Designing a minibinder against human Mucin-6

A phenylalanine on a beta strand lay at the heart of this site on human Mucin-6 (MUC6), offering an aromatic surface among largely polar neighbours.

Target sequence: GHCSLEGGSFVTTFDARPYRFHGTCTYILLQSPQLPEDGALMAVYDKSGVSHSETSLVAVVYLSRQDKIVISQDEVVTNNGEAKWLPYKTRNITVFRQTSTHLQMATSFGLELVVQLRPIFQAYVTVGPQFRGQTRGLCGNFNGDTTDDFTTSMGIAEGTASLFVDSWRAGNCPAALERETDPCS

Starting binder, a helical protein of 112 residues: DIREEVKKLLEESRKLIEEAKKAGDEEAVRLLELAVRLLEEALKTGDPERISWALLFLSMALITAAEKKGDPKAVELLLKAQELLRKALEENNPELIKEAIKLIKEAAELLG

The predicted pose of the binder on its target:
């Protein structure tokens, strides 16, 4: 299964459903019982410098009970707040540079993350077949059916990306819909 | 000739993978197999920078194996190799890559 975060604000789910959103929060990309120690993959979005105040990906975070691995657009990798030289490993995770522009996080539990650092910060999530039907978050549920990929954190299938994305916030942030319709900033 | 030295190191690494499989060391097998793949891909490009990143990963994989075997001399050689590779990347200096490969090969011999 493949999920991609491209162009700063475009997402394609594990079931190949594309969507776009605008938000400045941390969002849950992927939760699954296949990730050990309550692991979750998250994405951090912030305002971009483009002409119409769009948002873009600025970091990807892998969080578990043992680790908080942050890969940010400034090309620094941290675990639990400490900067790490690459290649870096824990018991089940390696983070390393593929090329001058690409980093990879490989794991023993079937999750792979490739981060393009330049020219645009983008991320590509790959999961093994054991994740089929067992994922939730912005990357969808990986059940082969695109009609329910916009399933919220409450288990409700939505027809719009904005309600779906807002439900997967991992922090105290304004809802994307409220932000788009606010006449004052 | 960095390409020939890397090819020799790949052959040594493949032997260590077979030994790790026989020993049931799943972590070493996984790390060394990925290291071999990265180094093979880097060789196809001929890019010294990609070769250096792949050798850094191989060195980490070998350190992991050396720590499990309790071989502090191999670990020391591999840490020095990583230091040289980081310097080679900073300075764009392929002679440092050759020195690092020499240390990695010496460490691989201690582990094999």
């Amino acid at each position: 299964g493949h999920c991609s975060l491209e162009g700063g604000s475009f997402v394609t789910t594990f079931d190949a459903r594309p969507y776009r959103f605008h938000g400045t929060c941390t969002y849950i990309l992927l939760q699954s019982p296949q990730l050990p120690e309550d692991g979750a993959l998250m994405a951090v979005y912030d305002k971009s410098g483009v002409s119409h105040s769009e948002t873009s990906l600025v970091a990807v975070v892998y969080l578990s009970r043992q680790d908080k691995i942050v890969i940010s657009q400034d090309e620094v990798v941290t675990n639990n707040g400490e900067a790490k030289w690459l290649p870096y490993k824990t018991r089940n995770i390696t983070v390393f540079r593929q090329t001058s522009t690409h980093l990879q996080m490989a794991t023993s539990f079937g999750l792979e993350l490739v981060v393009q650092l330049r020219p645009i910060f983008q991320a590509y999530v790959t999961v093994g077949p054991q994740f089929r039907g067992q994922t939730r978050g912005l990357c969808g549920n990986f059940n082969g059916d695109t009609t329910d990929d916009f399933t919220t954190s409450m288990g409700i299938a939505e027809g719009t990306a904005s309600l779906f994305v807002d439900s997967w916030r991992a922090g105290n942030c304004p809802a994307a819909l409220e932000r788009e319709t606010d006449p004052c900033s | 000739d960095i390409r020939e030295e890397v090819k020799k190191l790949l052959e040594e690494s493949r032997k260590l993978i077979e030994e790790a499989k026989k020993a049931g060391d799943e972590e070493a097998v996984r790390l060394l197999e990925l290291a071999v793949r990265l180094l093979e891909e880097a060789l196809k490009t001929g890019d010294p920078e990609r070769i250096s990143w792949a050798l850094l990963f191989l060195s980490m994989a070998l350190i992991t194996a050396a720590e499990k075997k309790g071989d502090p001399k191999a670990v020391e050689l591999l840490l020095k190799a990583q230091e040289l590779l980081r310097k080679a990347l900073e300075e764009n200096n392929p002679e440092l890559i050759k020195e690092a490969i020499k240390l990695i090969k010496e460490a691989a011999e201690l582990l094999g």

That phenylalanine, target F96, met binder L34 and L38 from helix 2 and F57 from helix 3. In a nearby loop, target K89 formed a salt bridge with binder E27 and lay against binder M60 and T64. All structures and binding outcomes here were predicted by computer, and none was measured. Each mutant was built on the best design so far, called the parent.

1. W53Y and M60I changed helix 3, where the tryptophan had rested on target R97 and the methionine on target P87 and K89. This mutant was expected to bind more weakly than the parent, and was dropped. Y53 reached target R97, T99 and S100, while I60 kept the methionine's partners, so the contacts did not explain the decline.

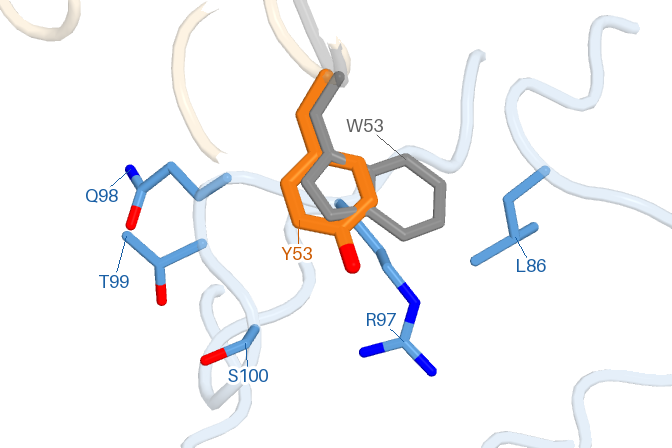
W53Y beside target R97, T99 and S100, with the old side chain gray, the new one orange and target residues blue. Only one of the repeated predictions is pictured each time, with dashes for its possible hydrogen bonds; a bond that most other predictions lack is treated as absent in the text.

2. W53Y was next paired with T64I, replacing the tryptophan on target R97 and the helix 3 threonine on target K89. The pair seemed to leave predicted affinity far lower, and the parent stayed. The binder could not be placed reliably, so no new contacts could be read.

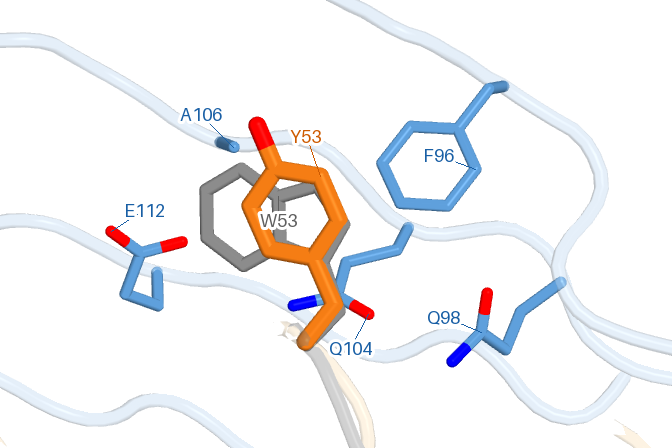
W53Y, with the parent overlaid on the mutant's pose, near target F96, Q98 and Q104.

3. W53Y alone exchanged the indole on target R97 for a phenol. This binder was predicted to outbind the parent, and replaced it. Y53 lay along target R97, Q98, T99 and S100, suggesting that a smaller ring with a hydroxyl suited this polar stretch. By comparison, M60I and T64I were the likely liabilities in the earlier pairs.

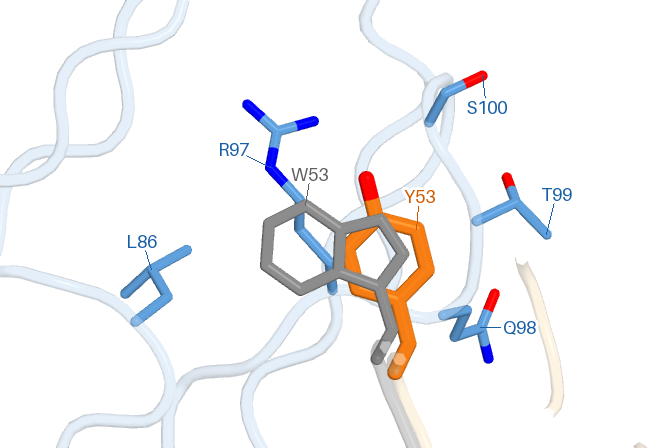
W53Y beside target R97, Q98, T99 and S100.

4. E41M and T45E altered helix 2 residues that had no lasting contact with the target. The mutant probably bound about as strongly as the parent, by the prediction, and was not kept. Neither new side chain engaged the target. Binder E49 gained a hydrogen bond to target S100, perhaps offsetting the lost contacts of binder R30 with target S108 and binder L56 with target P87.

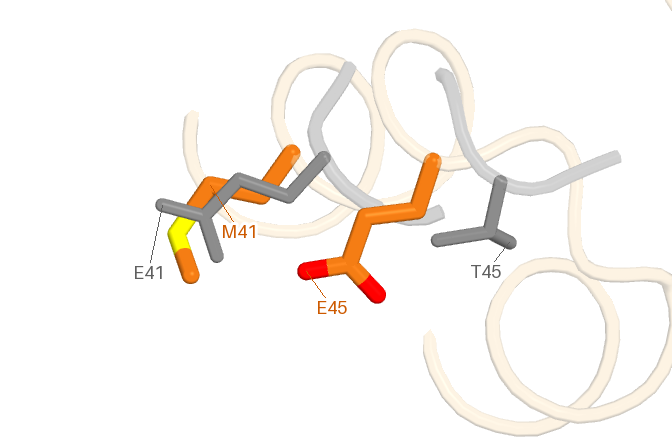
E41M and T45E, with no target residue near enough to draw.

5. T64M put a long, nonpolar side chain where threonine had met target K89. The mutant was expected to bind far more weakly than the parent, and was discarded. It had no dependable placement. Together with T64I, this suggested that a purely hydrophobic residue was ill suited to this spot beside a lysine.

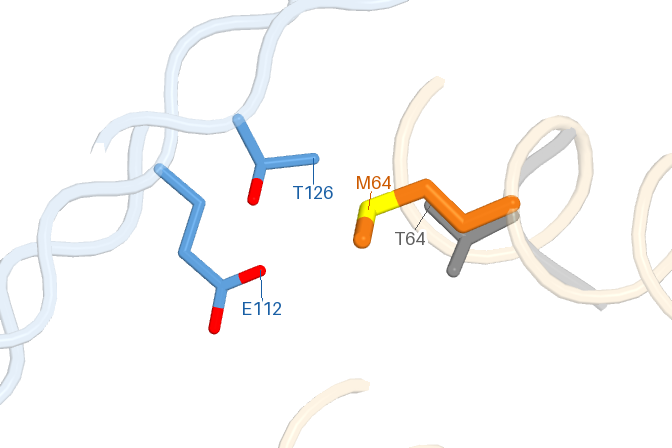
T64M, with the parent overlaid on the mutant's pose, near target E112 and T126.

6. Q82Y replaced a helix 4 glutamine that only grazed target P87. The edit appeared to leave computed affinity far lower, so the glutamine stayed. The model settled on no convincing complex. The ring may have crowded the target loop, but there were no trustworthy contacts to show it.

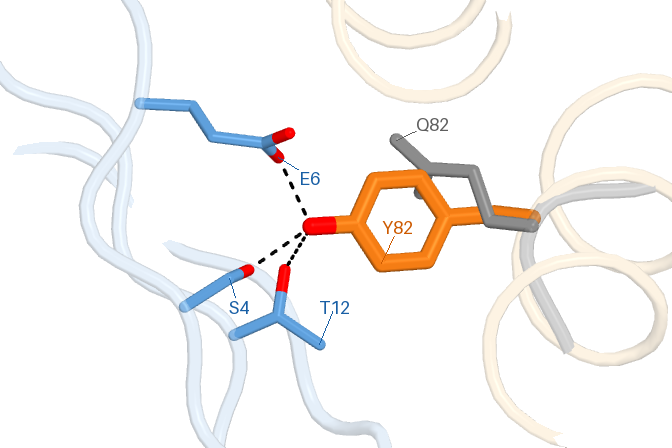
Q82Y, with the parent overlaid on the mutant's pose, near target S4, E6 and T12.

7. E27L removed the helix 2 carboxylate that paired with target K89. This binder roughly matched the parent in predicted affinity, and was not adopted. L27 just brushed target R91. Binder L38 and R50 gained contact with target Q98, and binder M60 with target T94, while Y53 left target S100. Either the salt bridge contributed little or these shifts made up for it.

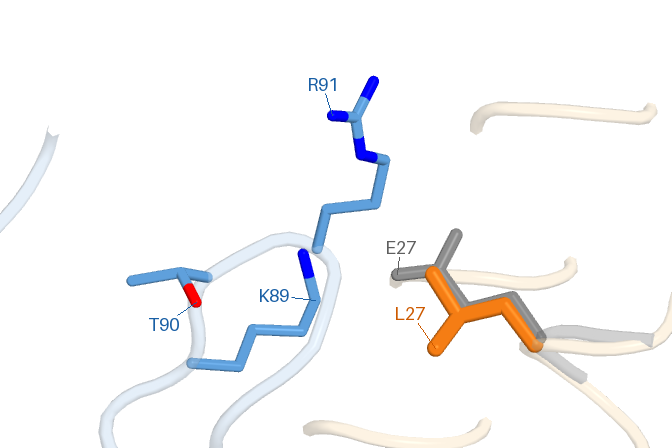
E27L beside target K89, T90 and R91.

8. T64Y and L79E changed the threonine on target K89 and a helix 4 leucine with no stable target partner. In the model, the mutant probably bound slightly less strongly, and the parent stood. Y64 only skimmed target K89, and E79 stayed free of the target. Binder R30 lost target S108 and a hydrogen bond to the target R91 backbone, and binder M60 lost target Y88, although binder E49 bonded to target S100. Tyrosine, in this pairing, cost much less than isoleucine or methionine, so size alone could not explain position 64; its hydroxyl may have helped.

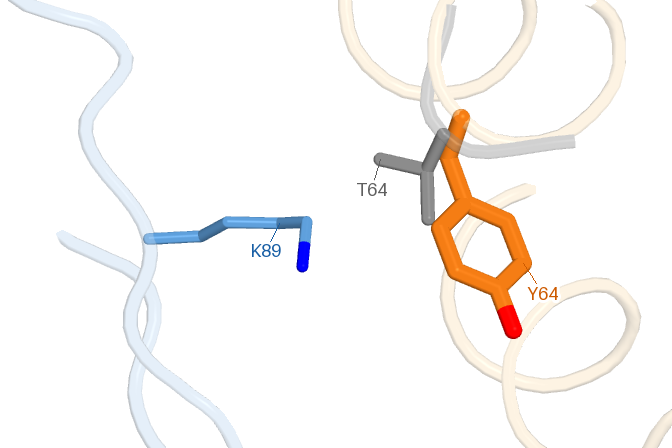
T64Y beside target K89.

9. R30W, L34I and E41K all fell in helix 2. The arginine had bonded to the target R91 backbone and touched target N92 and S108, the leucine had covered target F96, and the glutamate had no regular partner. This binder was computed to outbind the parent, and all three edits were carried forward. W30 spread over target N92, I93, T94, T107 and S108, and binder L31 gained target T94. I34 stayed on target F96, and K41 remained unengaged. The broad indole lying across the strands was a plausible cause, though no mutant isolated it.

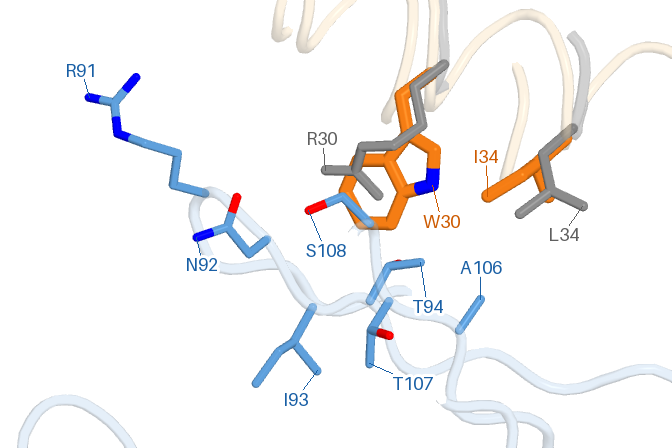
R30W and L34I near target N92, I93, T94, T107 and S108.

10. R50Y, Y53L and R86Y replaced the helix 3 arginine on target T99, the tyrosine along target R97 to S100, and a helix 4 arginine that touched target W85 and bonded to the target L86 backbone. The mutant was expected to bind far more weakly than the parent, and was set aside. No reliable arrangement emerged. Losing polar groups at the edges of the site may have mattered, but no single edit could be blamed.

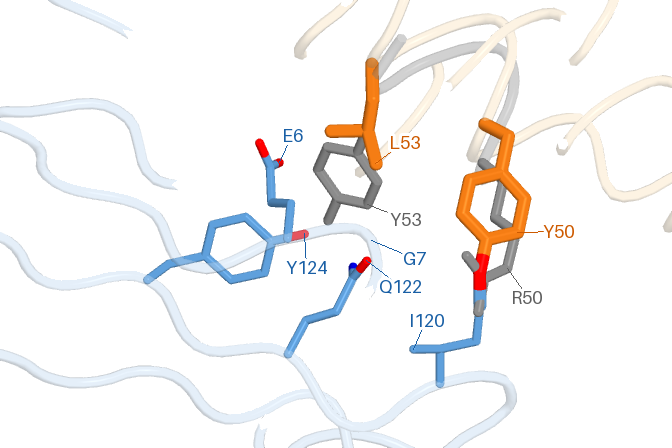
Y53L and R50Y, with the parent overlaid on the mutant's pose, near target E6, Q122 and Y124.

11. E27D, W30M, L31Q and R50N changed the glutamate paired with target K89, the indole across the strands, a leucine on target K89 and T94, and the arginine on target T99. Together they seemed to leave modelled affinity far lower, and none was kept. D27 retained the salt bridge, Q31 hydrogen-bonded to target T94, and N50 held target T99 while bonding to the target S100 backbone. However, M30 made no lasting contact, binder Y53 lost target Q98, and binder M60 shifted from target Y88 and K89 to T94. The new hydrogen bonds apparently could not repay the lost packing.

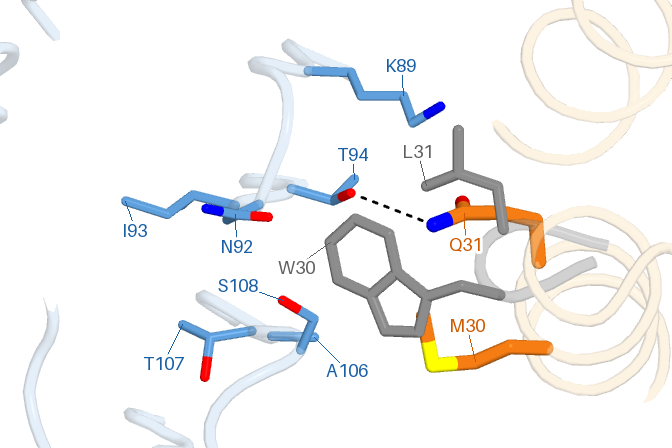
W30M and L31Q near target K89, N92, T94 and S108.

12. S13A, E33K, A65V and L79E changed one residue in each helix, none in sustained contact with the target. This binder was predicted to outbind the parent slightly, and became the new parent. The new residues also stayed off the target, so contacts did not explain the gain. Helix stability or overall charge might have contributed.

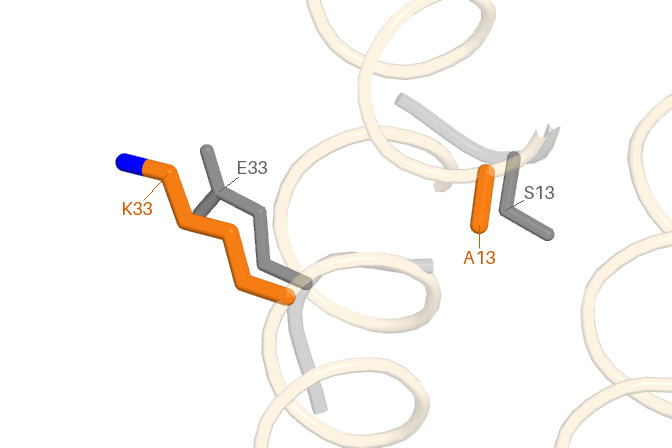
S13A and E33K, with no target residue near enough to draw.

13. E27D and W30R shortened the acid paired with target K89 and restored arginine where the indole had covered the strands. By the calculation, the mutant probably bound far less strongly, and it was dropped. D27 lost the salt bridge, and R30 touched only target S108. Binder L31 left target K89 and T94, and binder F57 also left T94, although binder M60 gained that residue and binder R86 gained target W85. Losing the indole likely loosened this patch, but E27D accompanied both replacements of W30 and may have shared the blame.

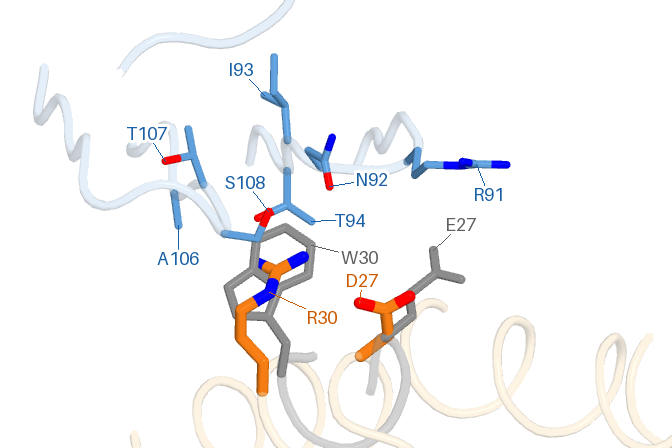
W30R and E27D near target R91, N92, T94 and S108.

14. F57Y added a hydroxyl to the helix 3 ring resting on target T94 and F96. The mutant was expected to bind about as tightly as the parent, which was retained. Y57 kept those contacts and hydrogen-bonded to target T94, which gained binder M60 and lost binder L31. The new bond perhaps only repaid the cost of stripping water from the hydroxyl.

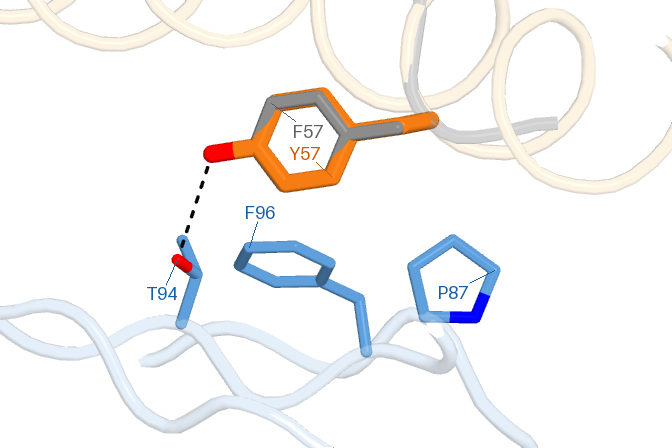
F57Y beside target P87, T94 and F96.

The best design was mutant 12, carrying S13A, R30W, E33K, L34I, E41K, W53Y, A65V and L79E. Its interface was modelled with confidence, and its predicted binding was far better than that of the starting binder.

Final sequence: DIREEVKKLLEEARKLIEEAKKAGDEEAVWLLKIAVRLLEKALKTGDPERISYALLFLSMALITVAEKKGDPKAVELLEKAQELLRKALEENNPELIKEAIKLIKEAAELLG

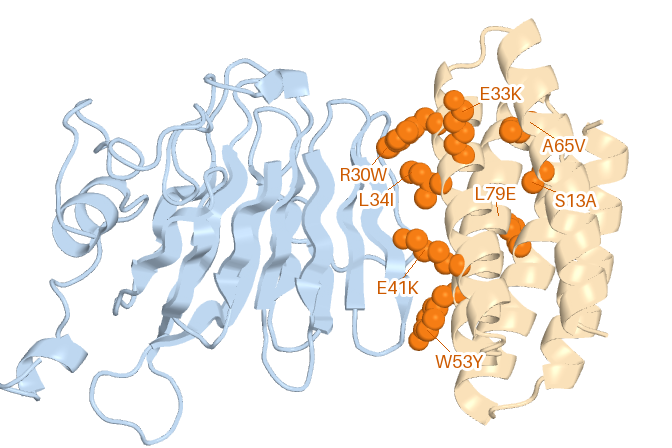
The final complex, with the target pale blue, the binder pale orange and side chains that differ from the start as orange spheres.

For this target, the predictions favored a hydrophobic cover for target F96, supplied by binder I34, L38 and F57, with tyrosine equally acceptable at 57. They favored aromatic residues on either side: tyrosine at binder 53 along target R97 to S100 and, less cleanly established, tryptophan at 30 across the strands, with L31 beside it. Against the target loop from P87 to K89, they preferred flexible methionine at binder 60 and small, polar threonine at 64. The salt bridge from binder E27 appeared replaceable when edited alone, while binder R50 and R86 were retained but never tested singly. The predictions argued against isoleucine at binder 60, isoleucine or methionine at 64, tyrosine at 82, and combinations that removed the ring at 30 or 53.